A binding site that mixes greasy and charged groups poses a chemical problem: a partner has to cover the hydrophobic side chains without stranding the charges beside them away from water. Immunity protein 35, a bacterial protein, offers such a site, with leucines, valines, tyrosine and arginine on its strands and mostly polar loops around them. The binder here is a nanobody (VHH).

Target sequence, possibly a single domain of the protein: MSLWRFDQVPNAATLTTRQVLEEKKPILVAVHYASDHSWAFLCGTTDDEKDARVIRLGEAHLLDPTIAGISTLPPGHRAYRSLVGGPWTKEKIED

Starting nanobody: EVQLVESGGGVVQPGGSLRLSCVASRISIEALLMAWYRQTPGNQRDWLATINNELKTKYADSVKGRFTVSRDNAKNTVYLQMNSLRPEDTALYYCRDSFPAYWGQGTLVTVSS

Numbering runs sequentially along each chain and follows no antibody scheme. All structures and outcomes are a computer model's view of the interface, and none is a lab measurement. Every swap is in the binder, and each mutant is built on and compared with the reference, the best design up to that point. The first reference is the starting nanobody, which the model cannot place on the target with confidence.

The F99D mutant, altered in CDR3, is predicted to bind more weakly than the reference. Neither has a reliable pose, so contacts cannot explain the drop. Chemically, a large hydrophobic ring gives way to a short carboxylate, which is costly to remove from water. The swap is dropped.

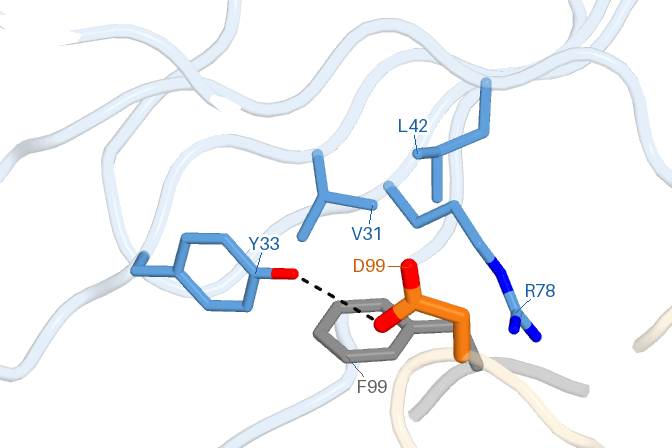
F99D near target V31, Y33, L42 and R78, with the old side chain gray, the new one orange and target residues blue, as in all the close-ups. Dashes in these pictures mark polar contacts in a single prediction; the text follows the consensus of the predictions, so the two can differ.

Carrying A31G in CDR1, the binder is expected to attach less firmly. Its placement remains uncertain. Glycine removes a methyl group and frees the backbone, and either effect could be responsible. A31 stays.

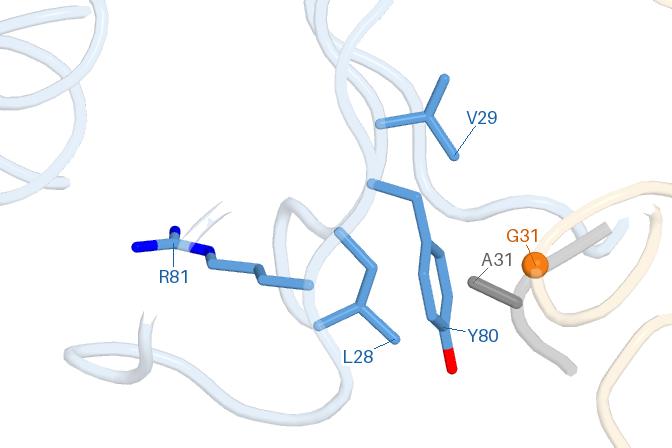
A31G with target L28, V29, Y80 and R81.

Benchmarked against the reference, the CDR3 mutant D97E/F99Q comes out about level in predicted binding. It lengthens an acid and replaces a ring with a neutral amide, but the model still finds no settled pose. The reference is unchanged.

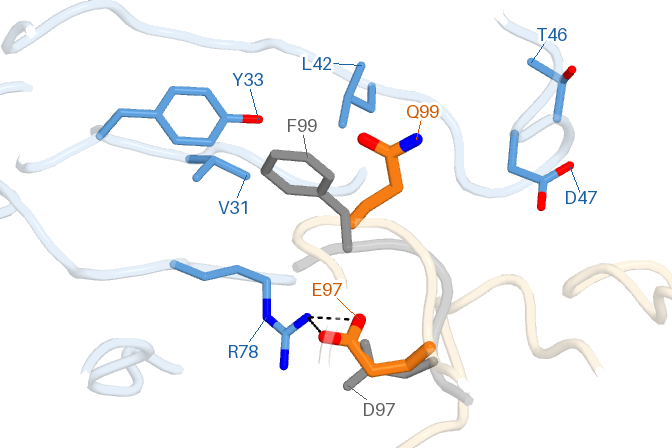
D97E/F99Q with target V31, Y33, L42, T46, D47 and R78.

D97E alone is also predicted to bind about as well as the reference. Here a contact does emerge, a salt bridge from binder E97 to target R78. An exposed ion pair often repays little more than the cost of shedding water, which may be why it brings no clear gain. D97 is retained.

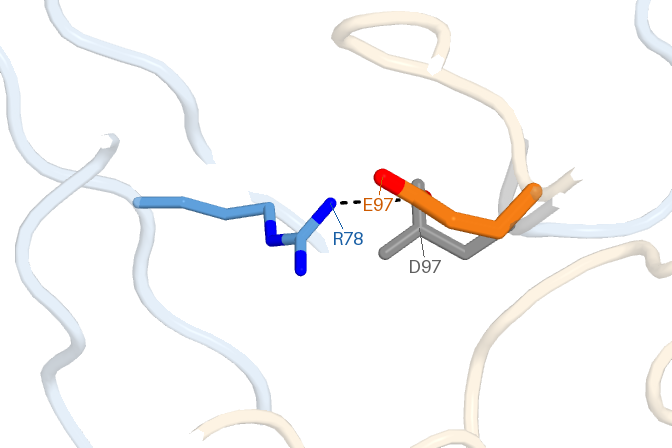
D97E beside target R78.

With I27F/P100T, the binder should hold on about as firmly as before, according to the model. CDR1 gains an aromatic ring and CDR3 loses a rigid proline, yet the pose stays unresolved. The swaps could be individually neutral or could cancel, and neither is kept.

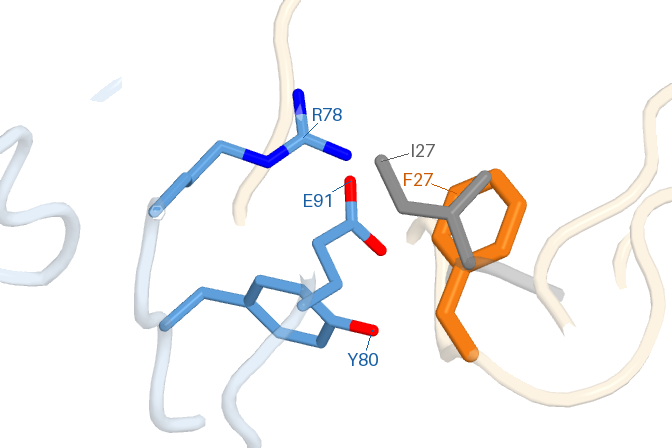
The I27F swap with target R78, Y80 and E91.

S28W/F99W ranks below the reference for predicted binding. Tryptophan adds bulk to both CDR1 and CDR3 without producing a dependable pose. Crowding is possible, but the loss cannot be assigned to either position, and both swaps are discarded.

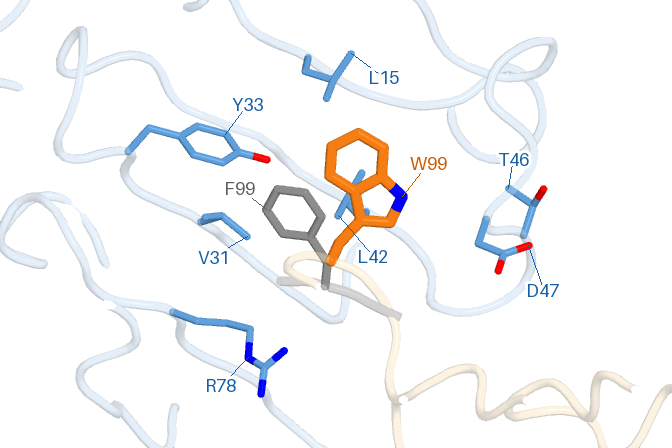
The F99W swap with target L15, V31, Y33, L42, T46, D47 and R78.

L33K, in CDR1, gives weaker predicted binding. A branched hydrophobic side chain becomes a long, flexible cation, and there is no trustworthy pose to show what either one touches. L33 stays.

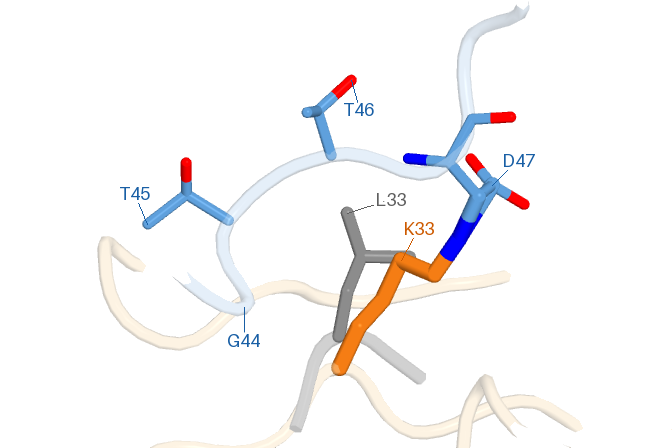
L33K beside target G44, T45, T46 and D47.

Carrying A31V/N53E, the binder is modelled as attaching less firmly. The pair adds a branched side chain to CDR1 and a negative charge to CDR2. With the pose undetermined and both changes made together, the cause is open. Neither is carried forward.

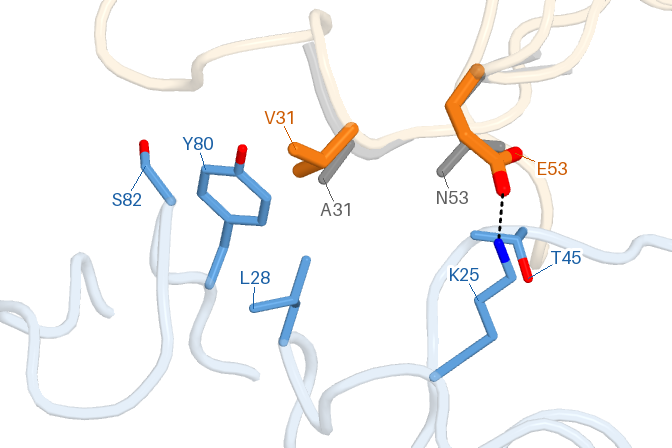
A31V/N53E with target K25, L28, T45, Y80 and S82, the old binder laid onto the new pose.

Set against the reference, D97P places lower in predicted binding. Proline removes both the charge and the backbone NH, and it may distort the base of CDR3, though no reliable pose is available to check this. The swap is rejected.

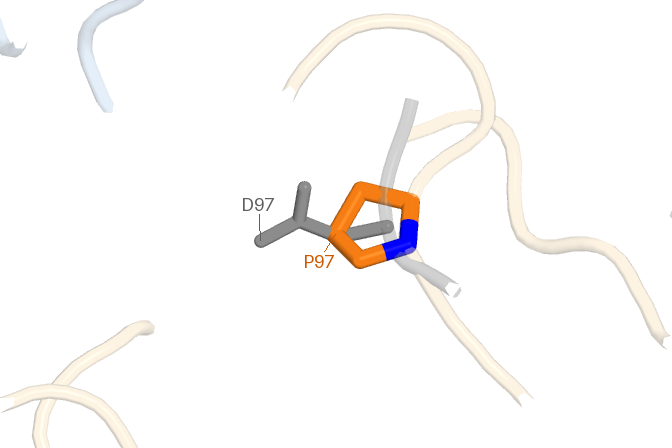
D97P, with the old binder laid onto the new pose and no target residue close enough to draw.

The N53T mutant is predicted to be a weaker binder. Threonine is polar like asparagine, but it branches close to the backbone and offers different hydrogen-bond geometry. The docking is again too uncertain to supply an explanation, and N53 stays.

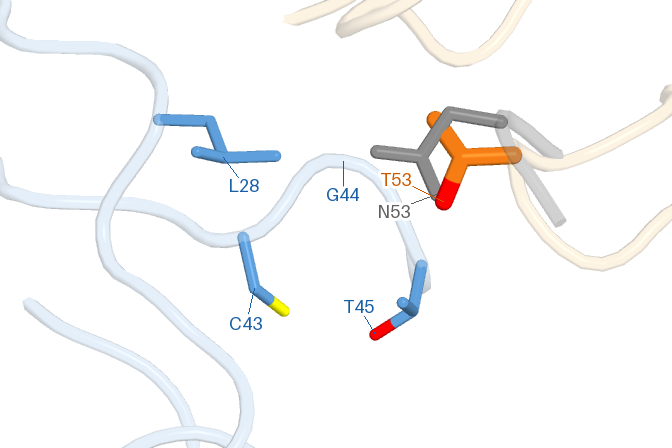
N53T with target L28, C43, G44 and T45.

With L32F in CDR1, the binder is expected to attach more firmly. The leucine version has no settled pose, whereas F32 rests against target V29, R78 and Y80. A flat ring suits this group of strand residues, since it can meet valine's methyls, arginine's long side chain and tyrosine's ring. That broader surface probably helps fix the nanobody in one orientation. L32F becomes the reference.

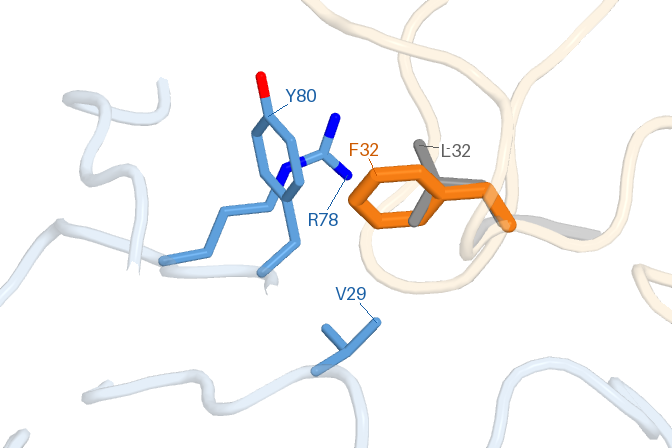
L32F with target V29, R78 and Y80.

Benchmarked against this new reference, D97L/F99A ranks far higher for predicted binding. Before the swaps, binder D97 forms a salt bridge with target R78, and binder F99 lies against target L42. Afterwards L97 only grazes R78, the backbone of A99 hydrogen-bonds to that arginine, and binder Y102 comes to rest on target E94.

A large gain thus accompanies the loss of both an ion pair and a hydrophobic contact. One reading is that the trimmed, less polar CDR3 settles where its main chain can engage R78. Neither swap is tested alone, so they share the credit, and both enter the reference.

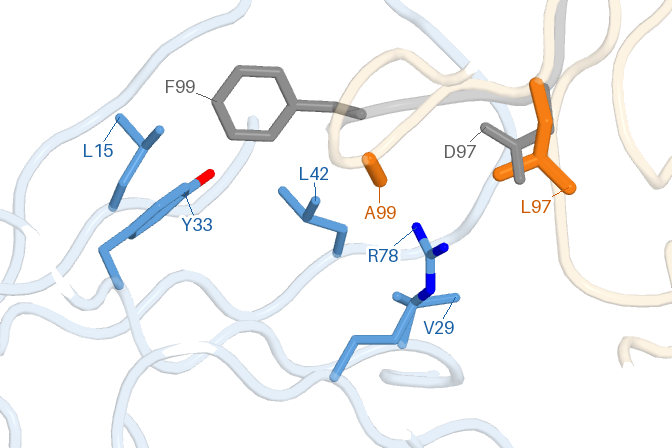
D97L/F99A with target L15, V29, Y33, L42 and R78.

L97Y is predicted to bind far more weakly than the reference. Where leucine just brushes target R78, tyrosine both lies against it and hydrogen-bonds to it, while binder Y102 loses touch with target E94. The added local contact does not explain the drop. Possibly the larger ring pushes CDR3 out of a better arrangement. L97 is kept.

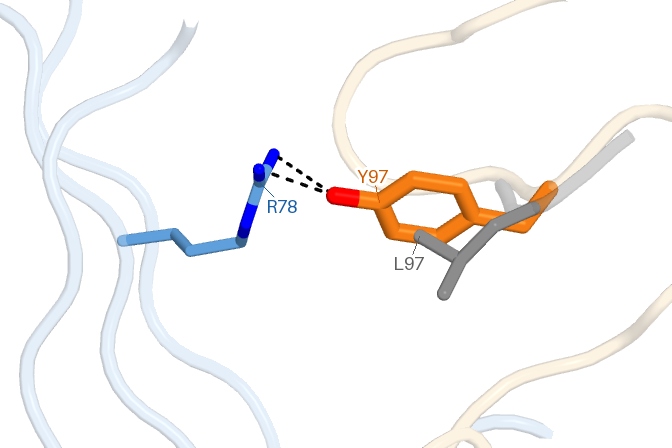
L97Y beside target R78.

Carrying the reversion F32L, the binder is expected to attach far less firmly. The packing against target V29, R78 and Y80 disappears, and the model no longer settles on a pose. Even with L97 and A99 in place, the interface appears to depend on this ring, so F32 stays.

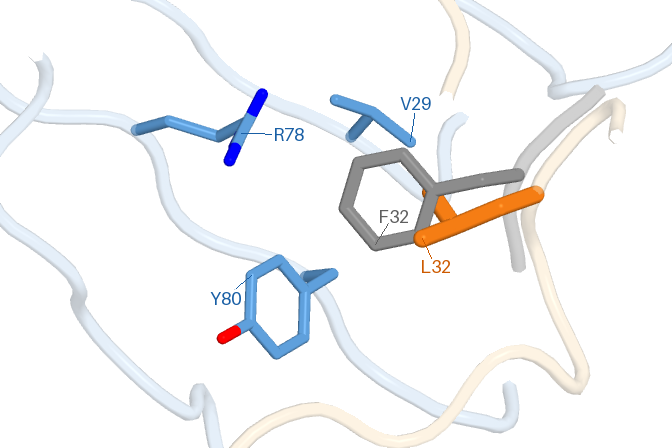
F32L with target V29, R78 and Y80.

Y102K, at the end of CDR3, ranks above the reference for predicted binding. The tyrosine lies against target E94, whereas the lysine makes no lasting contact with the target, so direct contacts do not account for the gain. A positive charge near that glutamate may offer some longer-range attraction while remaining hydrated. Y102K joins the reference.

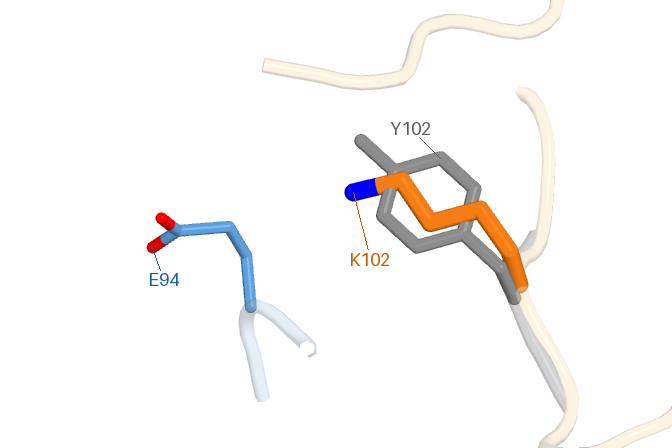
Y102K near target E94.

The A31P/A101G mutant is predicted to bind far more weakly. Binder A31 touches target L28, and proline keeps that contact while also reaching target Y80. Position 101, in CDR3, has no steady contact as either alanine or glycine, but the salt bridge from binder R96 to target D47 is lost. Both swaps alter backbone freedom, and this mutant alone cannot separate their effects. Neither is kept.

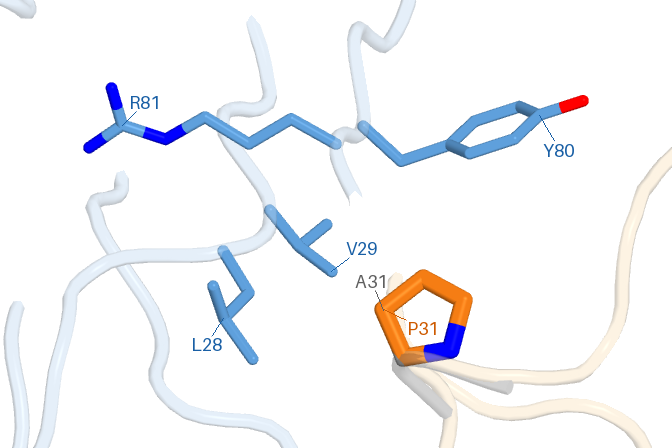
The A31P swap with target L28, V29, Y80 and R81.

With T50S/A101G, the modelled attachment is far less firm. Each swap removes a methyl group, one in CDR2 and one in CDR3. Neither position holds a contact with the target before or after, which suggests an indirect effect through the binder's own structure. The reference stands.

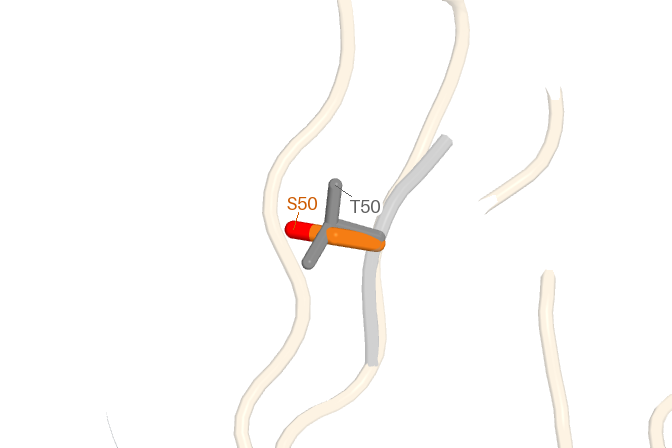
The T50S swap, with no target residue close enough to draw.

A101G alone also falls far below the reference in predicted binding, although neither residue makes a persistent target contact. This swap is enough to produce a loss like those of the double mutants containing it, so A31P and T50S cannot be judged harmful from those results. Glycine plausibly loosens CDR3 right beside binder P100, making the bound shape costlier to adopt. A101 stays.

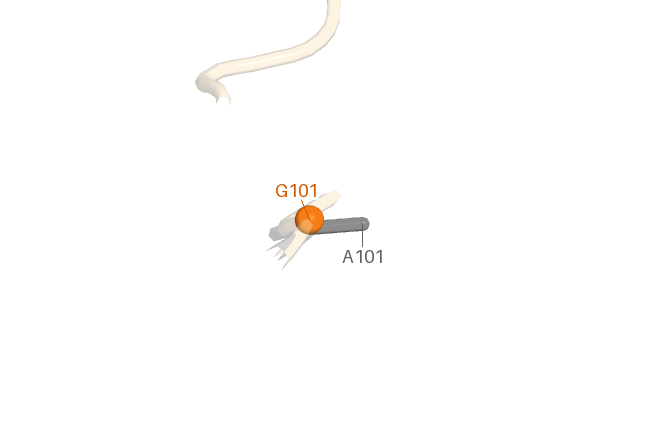
A101G, with no target residue close enough to draw.

The best design overall is L32F/D97L/F99A/Y102K, which has a confidently modelled interface and is predicted to bind far better than the starting nanobody.

Its sequence: EVQLVESGGGVVQPGGSLRLSCVASRISIEAFLMAWYRQTPGNQRDWLATINNELKTKYADSVKGRFTVSRDNAKNTVYLQMNSLRPEDTALYYCRLSAPAKWGQGTLVTVSS

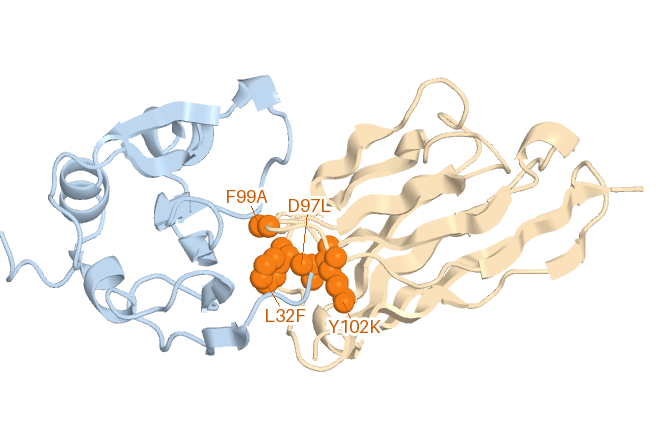
The whole final complex, with the target pale blue, the binder pale orange and the side chains that differ from the start as orange spheres.

The predictions favor a binder that covers the target's strands with hydrophobic side chains. The clearest requirement is an aromatic ring at binder position 32, where phenylalanine meets target V29, R78 and Y80 and leucine falls short. Around it, binder A31 sits on target L28, binder I27 on target Y80 and E91, and binder P100 on target V31, R78 and I93.

The surrounding contacts in the final model are largely polar. In CDR1, the backbone of S28 hydrogen-bonds to target Y80, E30 hydrogen-bonds to target S82, and L33 rests on target T46 and D47. In CDR2, N52 and N53 hydrogen-bond to the target backbone from C43 to T45. Salt bridges join binder E54 to target K25 and binder R96 to target D47. Most of these positions are not varied individually, so their separate contributions are unknown. Binder E1 lies against the like-charged target E94, a possible liability that remains untested.

In CDR3, the predictions favor leucine at 97 paired with alanine at 99, alanine at 101 and lysine at 102, even though none is a steady contact in the final model. They argue against tyrosine or proline at 97, aspartate at 99, glycine at 31 or 101, lysine at 33 and threonine at 53, though several of these are tested only on the uncertainly placed starting design. They also give no reason to chase a salt bridge from position 97 to target R78. The computed preference is for ring packing at that arginine, supported by a CDR3 that seems to matter as much for its shape as for its contacts.